Fitting a helical minibinder to a Xanthomonas FliH/SctL protein

An arginine stood out on the target, its long, charged side chain bordering a stretch of alanines, valines and leucines. The target was a FliH/SctL family protein from Xanthomonas, possibly a single domain of it, and the binder was a two-helix miniprotein of 63 residues. All structures and binding effects here were computed rather than measured, and the predictions may be mistaken.

Target sequence: MAQRELAKVTASLQAEAHAAHEATERVRMQMQHLIGGLAQAIDEQAQRSHEVAVEVAFYAVTQVIGAAYANGPLLTELCHRAVREAGHQAVALHVSEQDLSLCPNVAALPIQCDLALRPGQCMLETRAGRTEFGLDVRLSALQAALLDGLSTYPSVAR

Starting binder sequence: MSKEEKKEEIREDFEEAMEEMDEEFDLLISLVDGEYAEKLEAIQDSLRESLEEYMEETIERLS

Here is the predicted structure of the unmutated complex.
Amino acid sequence: MAQRELAKVTASLQAEAHAAHEATERVRMQMQHLIGGLAQAIDEQAQRSHEVAVEVAFYAVTQVIGAAYANGPLLTELCHRAVREAGHQAVALHVSEQDLSLCPNVAALPIQCDLALRPGQCMLETRAGRTEFGLDVRLSALQAALLDGLSTYPSVAR
Amino acid sequence: MSKEEKKEEIREDFEEAMEEMDEEFDLLISLVDGEYAEKLEAIQDSLRESLEEYMEETIERLS
């Protein structure tokens, strides 16, 4: 009688210990999963926040450049720079019909209207070929540099 | 490669990218006058701060 009651109590305590262990393991695994998920969510939010900041800043740059293009000698300065860099290789400038009036006097080169060019797009004809140098080229180069800055991953990541 | 070497490599890569950004901003700024140049400089400063924060966060995740 007494041994049978002791065995019953012992089995009950062992069952409680096993259940407590299993419950503890479930909580531990759930906590590990939650911690991993939170770390990932924090990283994704930080990345997204910086991507938005870059996008807004690039948009702001395009607005400033657009205003400068409309209200000043931006296109003329860009053309002068391109001609100066090409030197004696420069043959002619190609601009859009709209930009012809904005670029009246560039280094005594022929300035030709090209209906395929959009406002702000320019092409320099040289003895070696043709080179695009307009606002879209400059803004694309800036955007590429900004995306490069956002993509700084460990060098071993492929 | 040690953890500290990876952090230094990331910092160098990030600094190179920021130099590319600064070169493009310098070109754009050289093409515009006073008020527009000041606006571009302000945007550049804001971008540099944001990208530097991103770099520091990236480095910290490797710690």

That arginine, the target's R138, faced the binder's first helix. The second helix ran along the target from A68 and V64 toward H50 and D43. Each variant carried one or two swaps in the binder and was compared with the parent, the best design up to that point.

The first variant was E24W. In the first helix, E24 formed a salt bridge with the target's R138 and rested against A141 and L142. Computed binding went down sharply. The variant could not be placed on the target with confidence, so its contacts were unknown. A broad, rigid indole probably fitted poorly where a slender polar side chain had lain.

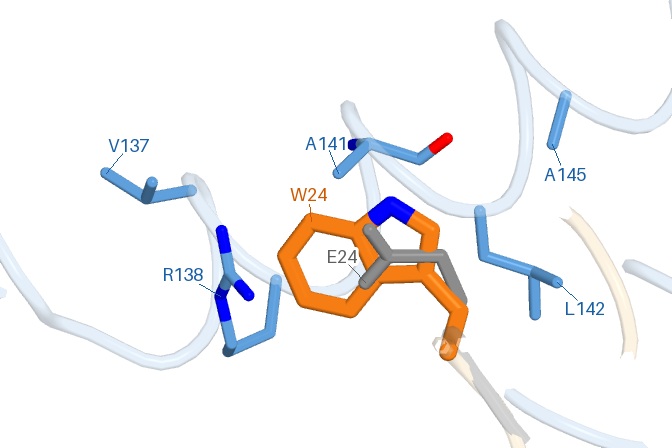
E24W laid onto the parent's pose near target R138, A141 and L142, with the old side chain gray, the new one orange and target residues blue. Dashes in these pictures mark polar contacts in a single prediction; a bond that most other predictions lack is treated as absent in the text.

L31V shortened a leucine late in the first helix that nestled against the target's L74, E77 and L78. The swap was predicted to be strongly deleterious, and no dependable binding mode emerged. Valine is also hydrophobic, but it reaches less far and is less comfortable in a helix, and either property could have mattered.

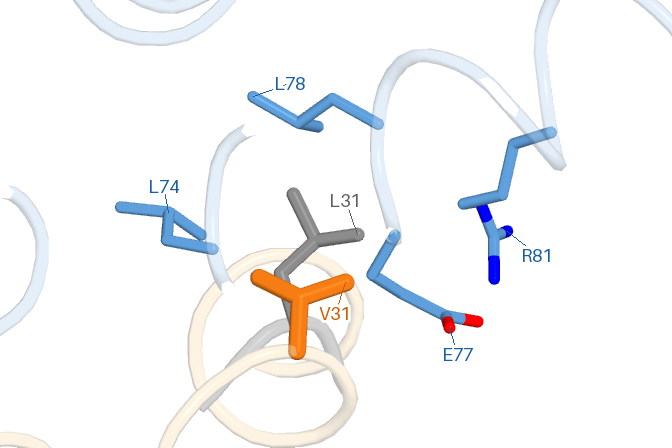
L31V with target L74, E77, L78 and R81.

K6A replaced a lysine near the binder's N-terminus that had no lasting contact with the target. It was predicted to be neutral and was not kept. Alanine made no lasting contact either, which suggested that this position lay outside the interface.

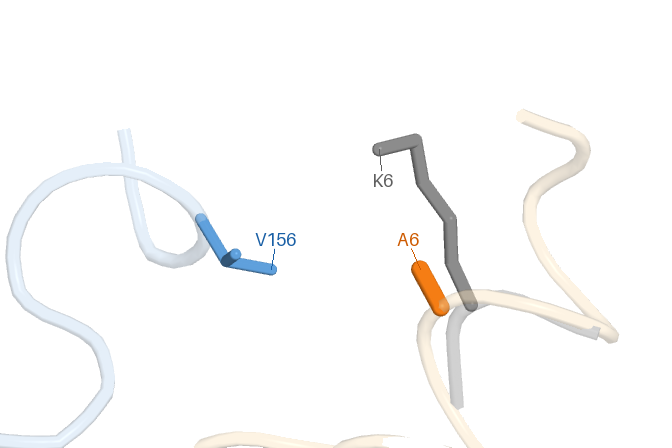
K6A with target V156.

E20Y+R61N changed both helices. E20 sat near the target's D148, a like charge, while R61 leaned on the target's D43 and formed a salt bridge with it. The modelled interaction got weaker. The new tyrosine lay against the target's A145, and the asparagine only grazed D43. The binder also gained hydrogen bonds from I10 to target Y153 and from S30 to target R81, while its T58 met Y153. Losing the salt bridge may have outweighed these gains and any relief of repulsion, though the swaps were not separated.

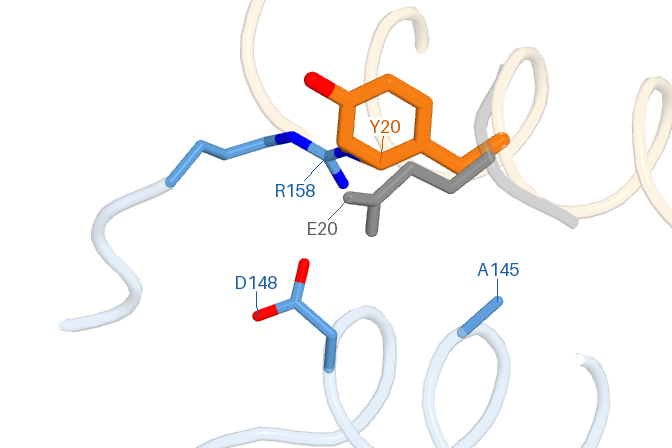
E20Y with target A145, D148 and R158.

E24S+E53P combined a swap at the glutamate paired with target R138 and one at a second-helix glutamate that merely brushed target H50. This variant scored far below the parent, and its placement was uncertain. Serine was probably too short to follow the glutamate's path, while proline lacks the backbone NH that a helix needs. Either could have been responsible.

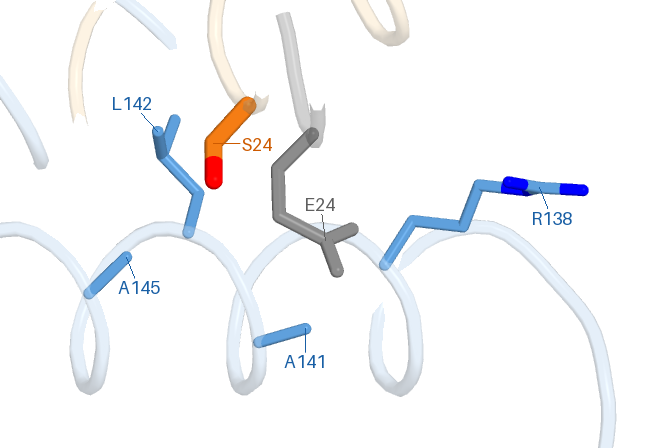
E24S with target R138, A141, L142 and A145.

I43F+R61N altered the isoleucine seated on the target's A57, A60 and V61, along with the arginine paired with target D43. The pair was predicted to destabilize the complex severely, leaving no trustworthy arrangement of the chains. Alanines can let helices approach closely, so a phenyl ring may have lacked room, but the arginine's charge was removed at the same time.

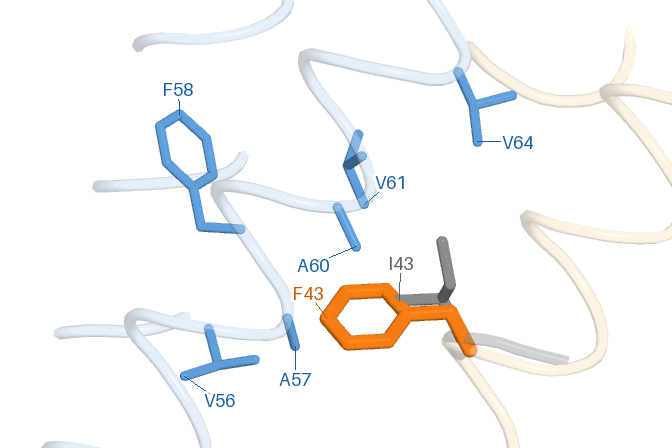
I43F laid onto the parent's pose near target A57, A60, V61 and V64.

L40I exchanged a second-helix leucine, in contact with the target's V61 and V64, for its isomer. Computed binding fell steeply, and the binder had no well-defined position. Isoleucine has the same volume but branches next to the backbone, so this site seemed to depend on leucine's shape as well as its hydrophobicity.

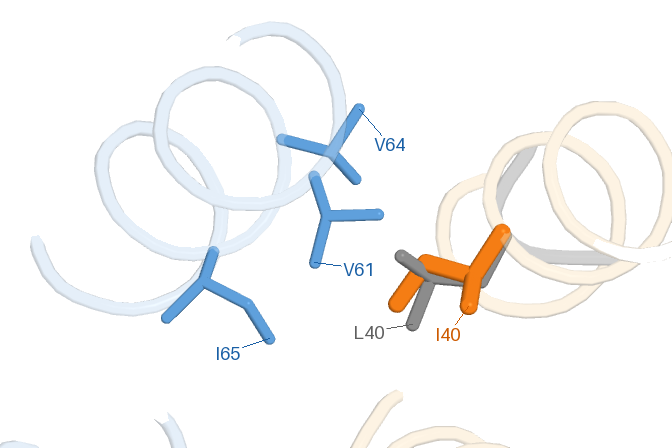
L40I with target V61, V64 and I65.

E20N+E24W removed two first-helix charges, one near the target's D148 and one paired with its R138. The modelled interaction became much weaker, with no reliable complex to inspect. Tryptophan had done similar damage alone, so the result showed only that asparagine at position 20 did not rescue it.

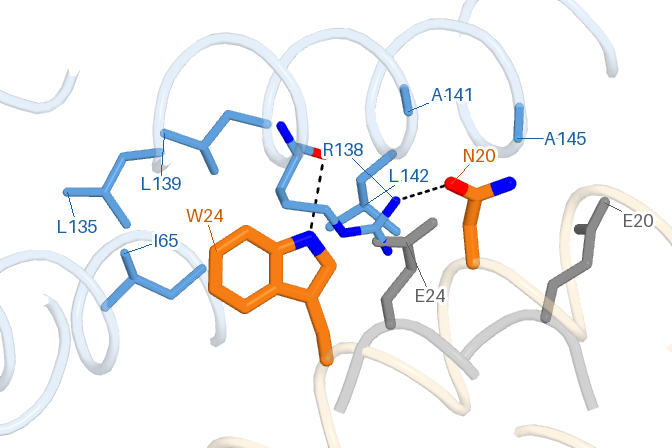
E20N+E24W with target R138, A141, L142 and A145.

Y36F+L40Y changed neighbors one turn apart on the second helix. Y36 covered the target's V64, A67 and A68, and L40 touched V61 and V64. The combination was predicted to be highly deleterious, and the docking was unresolved. A large ring with a polar tip plausibly fitted the valines badly, in keeping with the shape sensitivity of position 40. The cost of losing the hydroxyl at position 36 remained unknown.

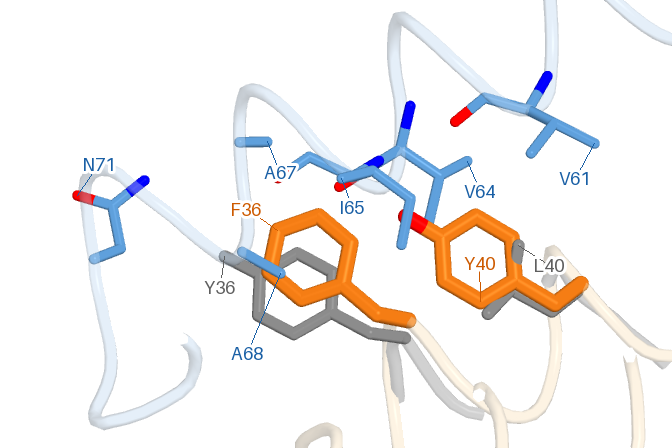
Y36F+L40Y laid onto the parent's pose near target V61, V64, A67 and A68.

M21L+V32A replaced a first-helix methionine lying against the target's L146 and a loop valine that skimmed its I65, A68 and L74. The variant scored well below the parent, by a large margin, and gave no credible bound structure. Leucine may have lacked methionine's flexible reach, or alanine may have loosened the turn between the helices.

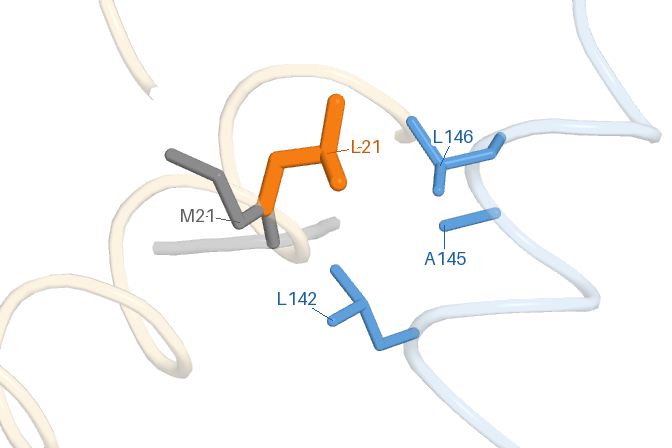
M21L with target L142, A145 and L146.

Y54R+R61K changed the far end of the second helix. Y54 lay among the target's Q47, H50 and L150, with hydrogen bonds to Q47 and the L150 backbone, and R61 paired with target D43. Computed binding went up, and this variant became the parent. R54 kept the bond to Q47 and the contact with H50, while K61 preserved the salt bridge. An added positive charge may have suited the neighborhood of D43, but the contacts did not clearly explain the gain, and neither swap could claim it alone.

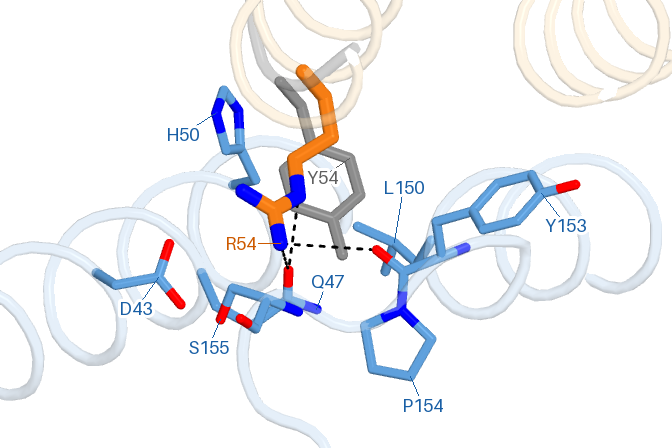
Y54R with target D43, Q47, H50 and L150.

L51F enlarged a second-helix leucine that, in the new parent, sat over the target's G149. The swap was predicted to stabilize the complex and was carried forward. Phenylalanine rested on the same glycine, while the binder's R54 traded its hydrogen bond to Q47 for one to the backbone of target T152. Glycine leaves the backbone exposed, and a flat ring probably covered that surface better.

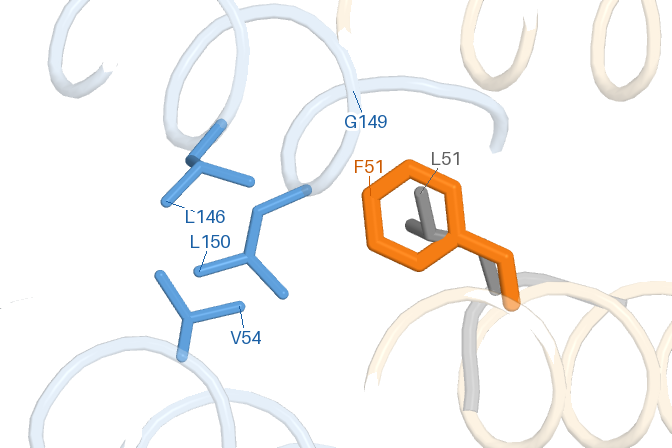
L51F with target V54, L146, G149 and L150.

I43L+K61A revisited the isoleucine on the target's A57, A60 and V61, and the lysine paired with its D43. This variant scored below the parent. Leucine still met A60 and V61 but lost A57, and alanine made no sustained contact. The binder's F51 picked up target L146 and its R54 regained Q47. Poorer packing, the missing salt bridge or both probably outweighed those additions.

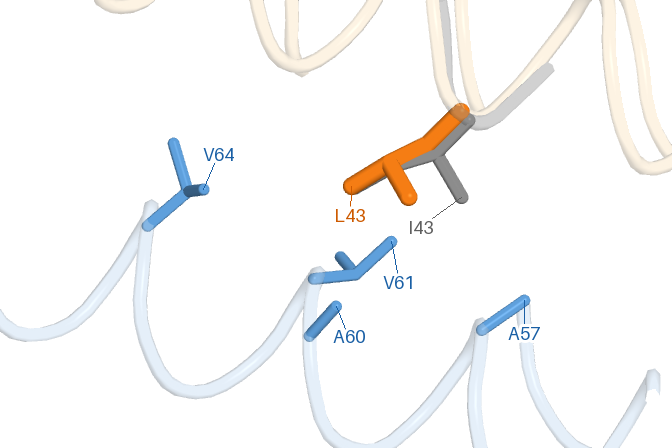
I43L with target A57, A60, V61 and V64.

E24D+R54F shortened the partner of target R138 and replaced an arginine that touched the target's H50 and L150 and hydrogen-bonded to the backbone of G149 and T152. The modelled interaction got far weaker, and the binder's position became doubtful. Aspartate kept the charge but may have lacked the reach, while phenylalanine had no side-chain donor to offer, unlike either tyrosine or arginine.

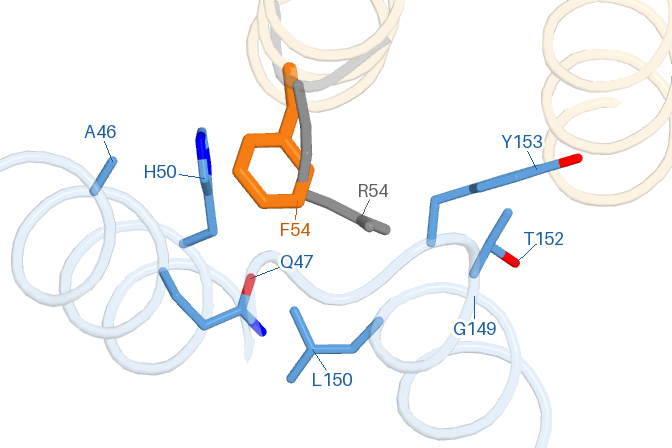
R54F laid onto the parent's pose near target H50, G149, L150 and T152.

L62K altered the binder's penultimate residue, which had no persistent target contact. Computed binding was essentially unchanged, and the parent stayed. The lysine only just reached the target's Y153, apparently too glancing a contact to matter.

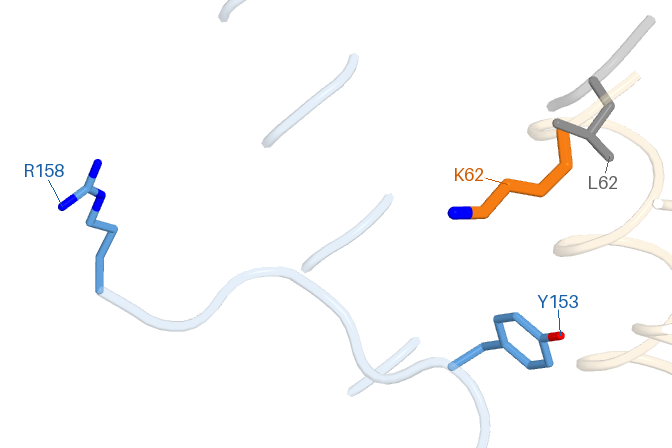
L62K with target Y153 and R158.

D13A+E24Q removed a first-helix aspartate that touched and hydrogen-bonded to target Y153, and neutralized the glutamate paired with target R138. The variant scored about level with the parent and was not adopted. Alanine faintly touched target T152, while glutamine hydrogen-bonded to R138 and still lay against A141 and L142. Other contacts shifted, with the binder's F51 reaching target H50 and V54, its R54 pairing with D43, and its Y36 losing a bond to N71. Length and hydrogen bonding at position 24 seemed more important than charge.

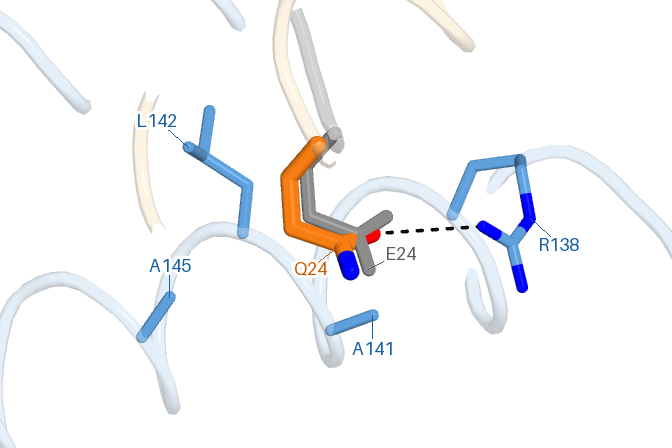
E24Q with target R138, A141, L142 and A145.

E9Y+E24Q changed a glutamate at the fringe of the target's Y153, together with the partner of target R138. The pair was predicted to be neutral, so the parent was retained. Tyrosine met the target's V156, though the binder's D13 lost its bond to Y153 and its F14 left T152. Glutamine again bonded to R138, and the binder's F51 and R54 gained the same contacts as before. This supported glutamine as a stand-in for glutamate, although it was never tried alone.

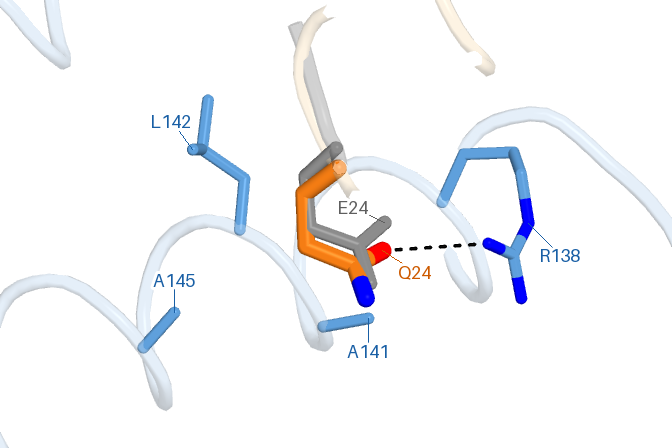
E24Q, from the E9Y+E24Q variant, with target R138, A141, L142 and A145.

The best design overall carried L51F+Y54R+R61K. It scored far above the starting binder, and its interface was predicted with confidence.

Final binder sequence: MSKEEKKEEIREDFEEAMEEMDEEFDLLISLVDGEYAEKLEAIQDSLRESFEERMEETIEKLS

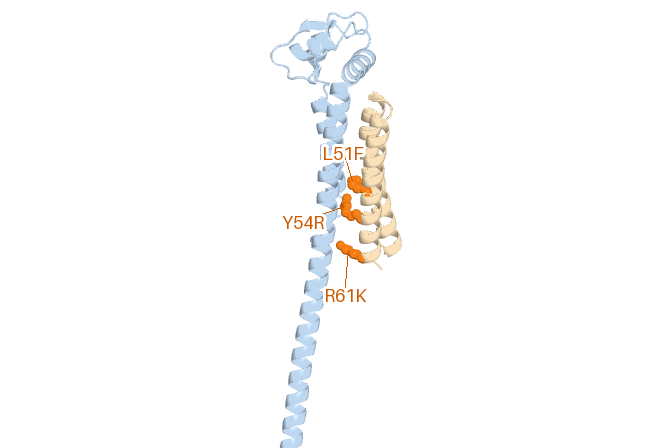
The whole final complex, with the target pale blue, the binder pale orange and the side chains that differ from the start as orange spheres.

The predictions favored a closely fitted hydrophobic core. That meant leucine at binder position 31 against target L74 and L78, and leucine at 40 against V61 and V64, where even similar side chains were costly. Binder M21, F25, Y36, I43 and L47 completed this surface, though they were changed only in pairs or not at all. Extra bulk helped at position 51, where phenylalanine covered the target's G149.

Around that core, the predictions favored long polar side chains: glutamate or glutamine at binder position 24 for target R138, arginine at 54 for the region of H50 and the backbone near T152, and a positive charge at 61 for D43, with the last two preferences resting on paired swaps. Binder positions 6 and 62 tolerated change without benefit. They argued against tryptophan at 24, valine at 31 and isoleucine at 40 and, less directly, against short residues at 24, rings at 40 or 43, and proline within the second helix.